Student: The target is a putative quinol monooxygenase from Rubritalea, possibly just one domain of it: MRLAVVVARFCEHKKLDMIAKKINLRAEVGCADALAALLVFMVEESKPEPGCVEYVLYQQKEEPEEFFLIEVWESGEHLEAHKQTAHFAQFKEKAPALVASKSSEELNHFL

The starting binder is a nanobody, numbered sequentially along its chain: DVQLQASGGGSVQAGGSLRLSCVASQNIETFLLMGWYRQVPGSQRERVALIVLGLAFYAGSVEGRFTISRDNAKNSIYLQMNNLKPEDSAVYYCRALSRNEYWGQGTQVTVSS

Modelled complex:
């Protein structure tokens, strides 16, 4: 039973480390195109990062000010490294003028 | 099929200027993104400047010195490179992204001390 317990804890530990998030963003009035550009830039810069499993952007078809981003990271450490990147710093600098509201939801990643 | 032709590279002394051009074989207004990347032998390509939905984004190392621009009538993007430094020496590639990714052939930029 000792080996089975070690194996189970190892598998559970790997599952618990993965981070999946949905980021909802609404553009300020007249800023939808600029926000789209900033978010597309973030997708292209973030996809090659270590531990980036998913980084996908959607815009609501009928509501062009409404966007959401699906992020999946292999671990919290990878997500923290993402927050230290130059492109994340550019996002933090530019987004306040473009974003009217932002919210975040944690997700279960089933794949 | 989209083809990208990059040109305008060359040798200059530090402090000099060059202008790169990239001509697409098709209408560039339909691309989500176009831009310039550079590569030094033994390193990965790094982003230099992008136009994304009409807005420009720059690597920190070139901001204030390089300017990316677009001319839709000529299906072209340009990179004006001012105050060049030896660290800017690389092969420069243009890129276009839609549902597919397209790369041009590189153009060499060499900046001497």
């Amino acid at each position: 039973m000792r080996l089975a317990v070690v194996v189970a804890r190892f598998c559970e530990h790997k599952k618990l480390d993965m981070i999946a998030k949905k980021i909802n963003l609404r553009a300020e009035v007249g800023c939808a195109d600029a926000l789209a550009a900033l978010l597309v830039f973030m997708v292209e810069e973030s996809k090659p990062e270590p531990g980036c499993v998913e980084y996908v952007l959607y815009q609501q078809k009928e509501e062009p000010e409404e966007f959401f981003l699906i992020e999946v990271w292999e671990s919290g450490e990878h997500l923290e490294a993402h927050k230290q990147t130059a492109h994340f710093a550019q996002f933090k600098e530019k987004a306040p003028a473009l974003v009217a509201s932002k919210s975040s939801e944690e997700l279960n990643h089933f794949l | 099929d989209v083809q990208l032709q990059a040109s305008g590279g060359g040798s200059v002394q530090a402090g000099g200027s060059l202008r790169l051009s990239c001509v697409a074989s098709q209408n560039i207004e339909t691309f989500l993104l176009m831009g310039w990347y550079r590569q030094v032998p033994g390193s990965q390509r790094e982003r230099v400047a992008l136009i994304v939905l009409g807005l420009a984004f720059y690597a920190g190392s070139v901001e204030g010195r390089f300017t990316i621009s677009r001319d839709n009538a000529k299906n072209s993007i340009y990179l004006q490179m001012n105050n060049l430094k030896p660290e800017d020496s690389a092969v420069y590639y243009c890129r276009a992204l839609s549902r597919n990714e397209y790369w041009g052939q590189g153009t060499q930029v060499t900046v001497s001390s």

How does it sit?

Tutor: Every structure and outcome here comes from prediction, so real binding may differ. The binder's CDR2 residues L50, V52, L53, L55 and F57 cover a largely hydrophobic helical patch of the target, including A34, A36, A37, L38, V40 and F41. Binder L32 also rests on V40, and the backbone of binder Y58 hydrogen-bonds to target Q90. Alongside, the binder's framework R47 and CDR3 R95 form salt bridges with target E45 and E44, respectively. This design is our first template.

Student: Binder L55 lies against target A34 and A37, while E101 has no steady contact. What does L55R+E101D do?

Tutor: The mutant is a poorer predicted binder, with no reliable placement. A long, positive side chain may suit that spot badly, though the two replacements are not separated.

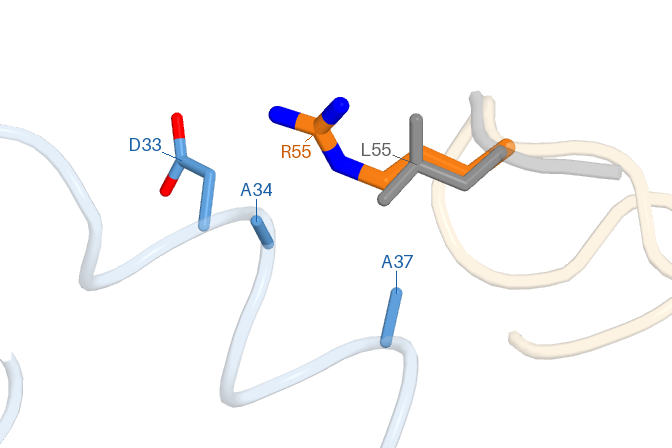
Binder L55R beside target D33, A34 and A37, with the old side chain gray, the new one orange and target residues blue. Dashes in these pictures mark polar contacts in a single prediction; the text goes by what most predictions agree on, which may be fewer bonds.

Student: And V52I+E101D? Binder V52 touches target A37 and V40.

Tutor: This is a better predicted binder and becomes the template. I52 keeps both contacts and reaches target F41, while D101 stays off the target. The extra carbon plausibly fills out the hydrophobic contact.

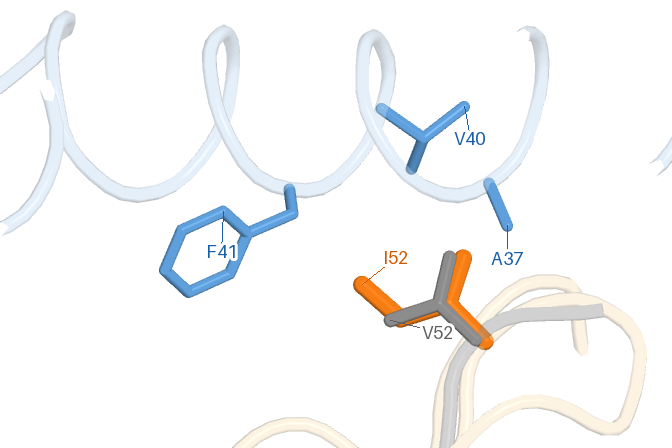
Binder V52I with target A37, V40 and F41.

Student: Binder L50 grazes target F41 and E45, and F57 covers A37, L38 and F41. What about L50Y+F57L?

Tutor: It is a much poorer predicted binder, and its position is uncertain. Leucine may cover less of the patch than the ring, or tyrosine may crowd the interface.

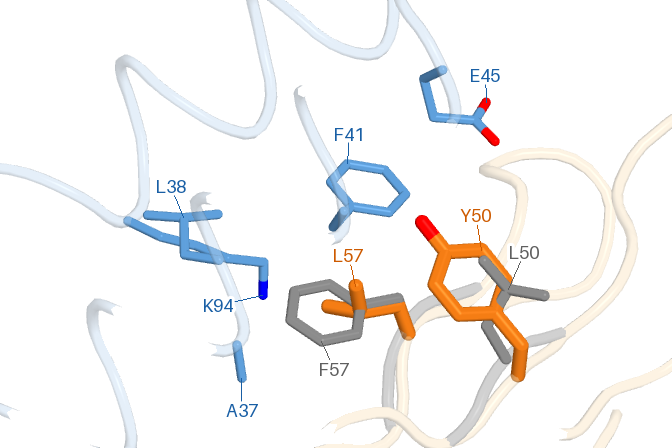
Binder L50Y+F57L laid onto the template's pose, near target A37, L38, F41 and E45.

Student: How does L53I+L55E+A56I fare? Binder L53 meets target A36 and A37, L55 meets A34 and A37, and A56 has no lasting partner.

Tutor: A better predicted binder results, and all three replacements enter the template. I53 adds target D33 to its contacts, E55 still lies on the same alanines, and I56 makes no steady contact. Binder L33 loses its touch on target E44. I53 may fit the helix more closely, but no replacement can take the credit alone.

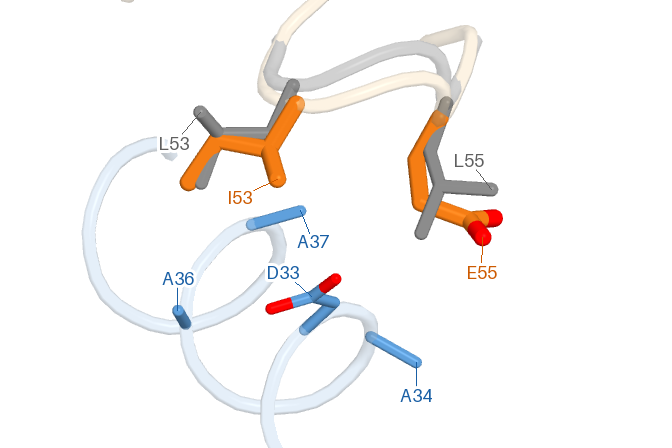
Binder L53I+L55E with target D33, A34, A36 and A37.

Student: Binder I53 now rests on target D33, A36 and A37, and R95 pairs with E44. What happens with I53M+R95H?

Tutor: The mutant is a far poorer predicted binder, without a dependable pose. Histidine is shorter than arginine and mostly neutral, so it probably cannot keep the salt bridge.

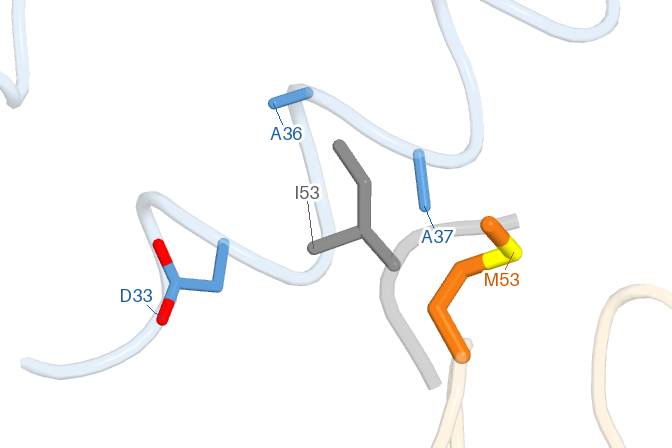
Binder I53M beside target D33, A36 and A37.

Student: Take E55I+R95Y, where binder E55 touches target A34 and A37 and R95 bridges to E44.

Tutor: That too is a much poorer predicted binder, with no clear placement. Position 55 has already held a hydrophobic leucine, so I suspect the lost charge at 95 more.

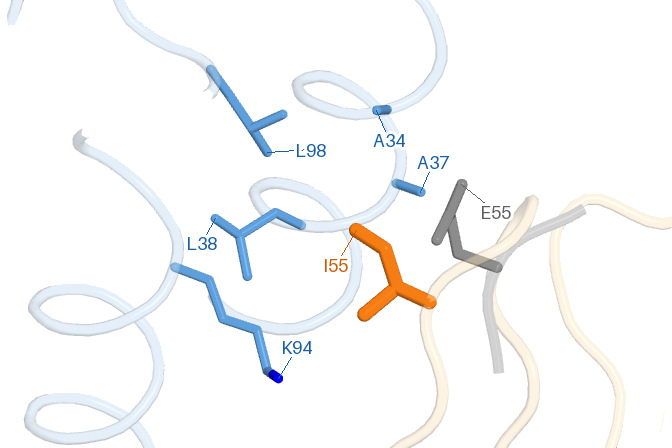
Binder E55I with target A34, A37, L38 and K94.

Student: What of E55D+F57V+L97W? Binder E55 is on those alanines, F57 is on target A37, L38 and F41, and L97 brushes E44.

Tutor: It is a poorer predicted binder, and it sits differently. D55 forms a salt bridge with target K94 but approaches the like-charged E93. V57 only skims target Q90, while W97 lands on A36, A37 and V40. Shrinking one hydrophobic side chain and enlarging another may favor this rearrangement.

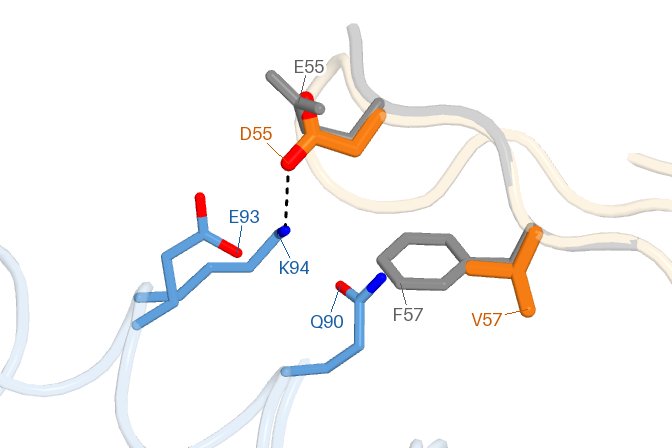
Binder E55D+F57V near target Q90, E93 and K94, with the old binder laid onto the new pose.

Student: Binder L32 touches target V40, I52 touches A37, V40 and F41, and R95 holds E44. What does L32I+I52F+R95L give?

Tutor: A far poorer predicted binder, which finds no convincing pose. Leucine cannot form the salt bridge, and phenylalanine may be too bulky at 52.

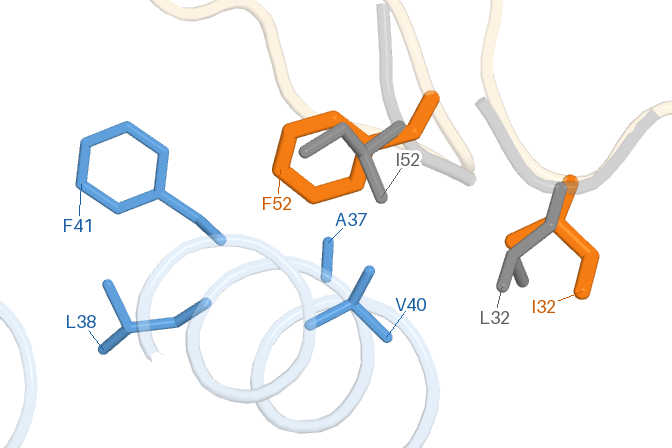
Binder L32I+I52F laid onto the template's pose, with target A37, L38, V40 and F41.

Student: And I53L+G54I? Binder I53 contacts target D33, A36 and A37, while G54 has no steady partner.

Tutor: This mutant is a much poorer predicted binder and cannot be placed reliably. Leucine has occupied 53 before, so perhaps branched isoleucine at 54 strains the loop.

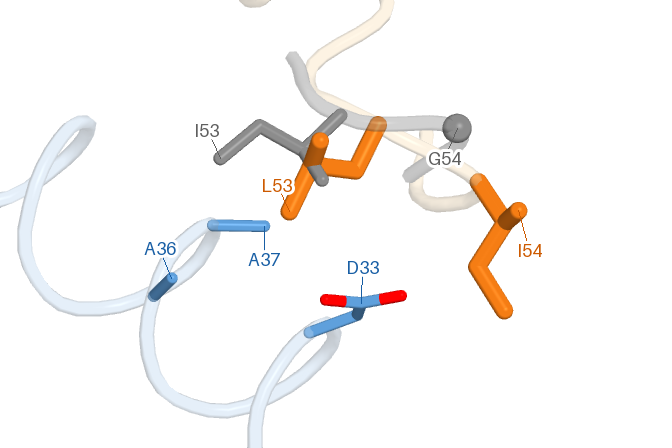
Binder I53L+G54I beside target D33, A36 and A37.

Student: Binder I52 and F57 share target A37 and F41, and also reach V40 and L38, respectively. How about I52M+F57L?

Tutor: Again we get a far poorer predicted binder with an unsettled pose. Both new residues are hydrophobic, which suggests that shape matters here too.

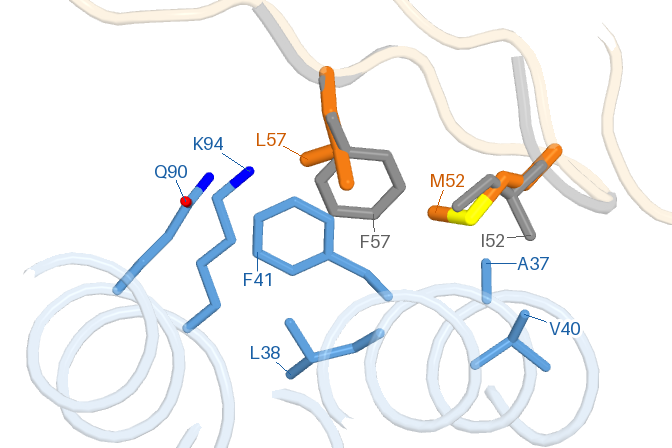
Binder I52M+F57L laid onto the template's pose, near target A37, L38, V40 and F41.

Student: Neither binder G54 nor N100 touches the target steadily. What does G54K+N100G do?

Tutor: It is a better predicted binder, so both replacements join the template. Neither new residue makes a steady contact, and the contacts therefore do not explain the gain.

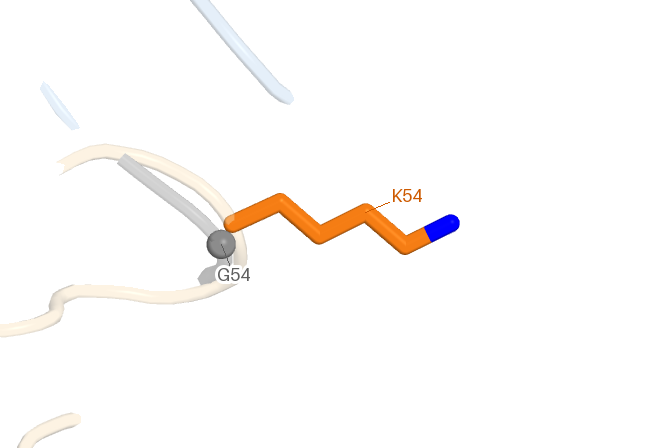
Binder G54K, with no target residue close enough to be drawn.

Student: Consider E29S+I53L+L97K. Binder E29 is off the target, I53 meets target D33, A36 and A37, and L97 just reaches E44.

Tutor: The mutant is about as good a predicted binder as the template, which stays. S29 remains off the target and L53 loses D33. K97 gains a salt bridge with target E44 but comes near the positive target K47. Binder L33 and F57 also pick up target E44 and K94, respectively. The gains and losses may cancel.

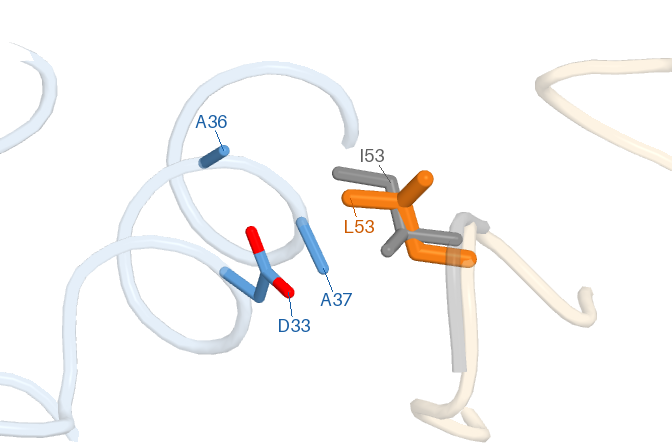
Binder I53L with target D33, A36 and A37.

Student: What about L32M+R95N, with binder L32 on target V40 and R95 paired with E44?

Tutor: That makes a much poorer predicted binder, lacking a trustworthy pose. Short, neutral asparagine probably leaves E44 without its partner, though methionine may contribute.

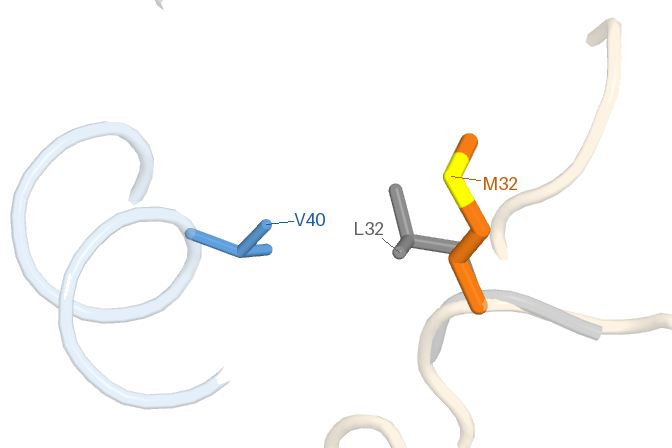
Binder L32M laid onto the template's pose, beside target V40.

Student: And L32I+I52P+R95I? Binder L32 and I52 share target V40, I52 also meets A37 and F41, and R95 bridges to E44.

Tutor: It is a far poorer predicted binder, with its placement in doubt. The charge at 95 is gone, and proline may distort CDR2.

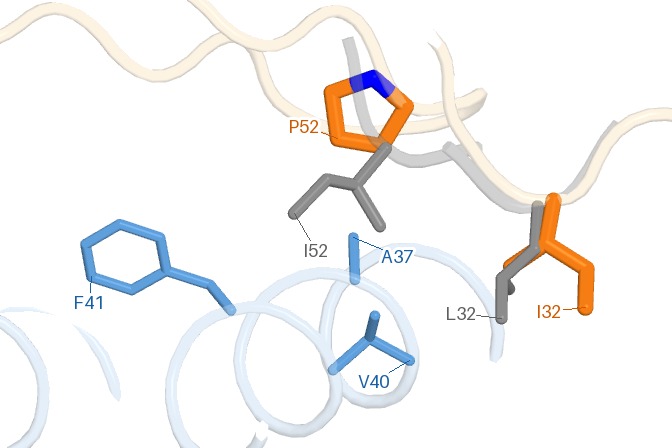
Binder L32I+I52P laid onto the template's pose, with target A37, V40 and F41.

Student: Binder T30 has no steady contact, and I53 lies on target D33, A36 and A37. How does T30Q+I53L do?

Tutor: The result is a much poorer predicted binder. Q30 stays off the target, and L53 keeps the alanines but loses D33. The mutant with no overall change loses that contact too, so it hardly explains so large a drop.

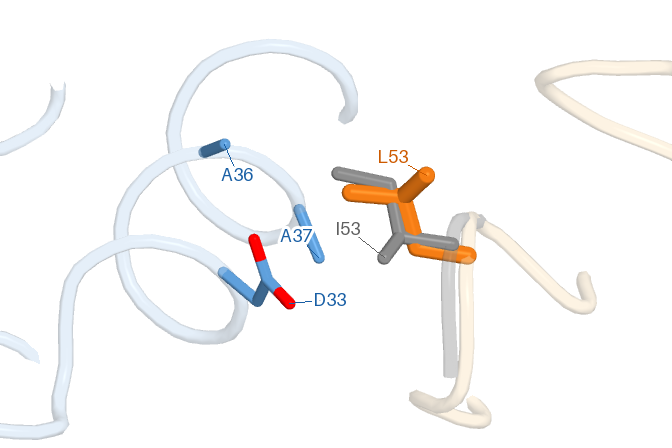
Binder I53L next to target D33, A36 and A37.

Student: What happens with L32T+I52V+F57L? Together, the old binder residues cover target A37, L38, V40 and F41.

Tutor: This is a far poorer predicted binder, and no pose stands out. All three side chains shrink, probably leaving the hydrophobic patch poorly covered.

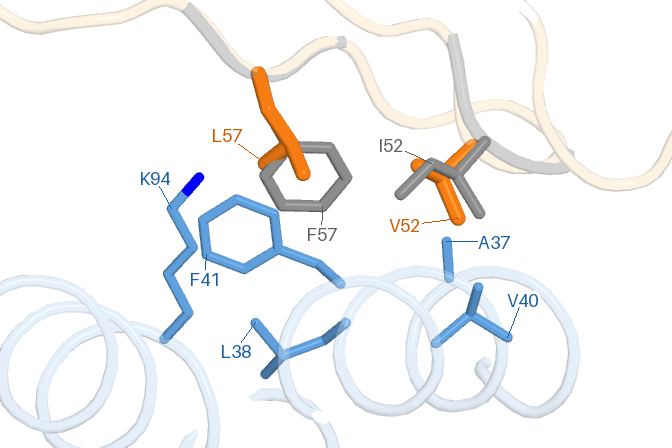
Binder I52V+F57L laid onto the template's pose, near target A37, L38, V40 and F41.

Student: Binder F57 sits on target A37, L38 and F41, and R95 pairs with E44. What does F57W+R95K give?

Tutor: A much poorer predicted binder. K95 keeps the salt bridge, but W57 leaves A37 and F41, touching target L38, Q90 and K94. Binder L32 loses target V40, binder R47 loses its packing against E45, and binder D101 nears the like-charged E44. Binder K54 gains a salt bridge with target D33 and L97 settles on E44, apparently without compensating. The larger ring may shift the interface, though lysine could share the blame.

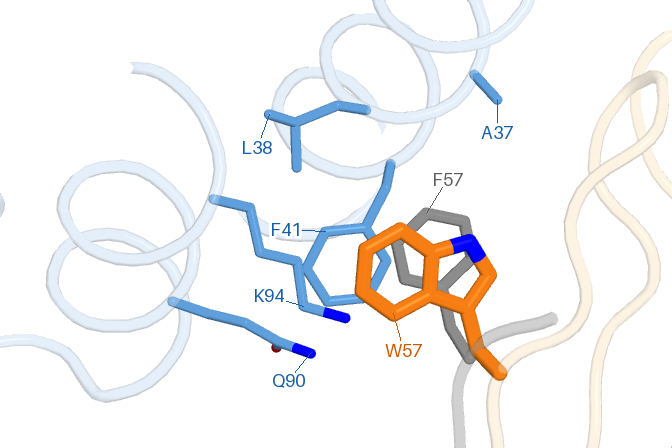
Binder F57W with target A37, L38, F41, Q90 and K94.

Student: And I52F+I53W+F57I? The old binder residues all meet target A37, and between them D33, A36, L38, V40 and F41.

Tutor: The mutant is a far poorer predicted binder, with no secure placement. Large rings at 52 and 53 may crowd the helix just as 57 loses its own ring.

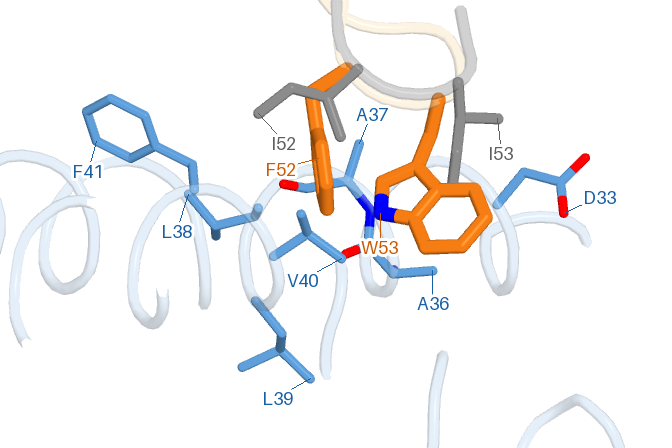
Binder I52F+I53W laid onto the template's pose, near target D33, A36, A37, V40 and F41.

Student: Which design comes out best overall?

Tutor: The template carrying V52I+L53I+G54K+L55E+A56I+N100G+E101D. It is a far better predicted binder than the start, with a moderately confident interface: DVQLQASGGGSVQAGGSLRLSCVASQNIETFLLMGWYRQVPGSQRERVALIIIKEIFYAGSVEGRFTISRDNAKNSIYLQMNNLKPEDSAVYYCRALSRGDYWGQGTQVTVSS

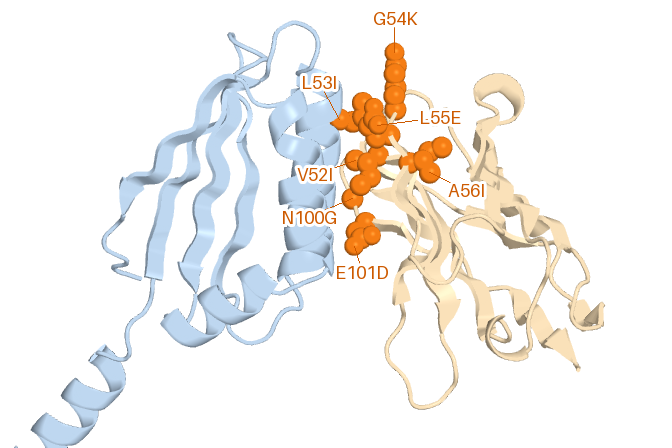
The final complex, with the target pale blue, the binder pale orange and side chains that differ from the start as orange spheres.

Student: So what does this target want from a binder?

Tutor: The predictions favor closely fitted hydrophobic side chains on its helical patch: binder L32 on target V40, I52 on A37, V40 and F41, I53 on D33, A36 and A37, and F57 on A37, L38 and F41. Binder position 55, over target A34 and A37, accepts leucine or glutamate. They also favor arginines at binder 47 and 95, pairing with target E45 and E44, although 47 is never varied.

They argue against removing the charge at 95, putting large rings at 52 or 53, or making 57 smaller or larger. Every mutant that replaces F57 or R95 is a poorer predicted binder, but each carries other replacements, so these lessons remain inferences.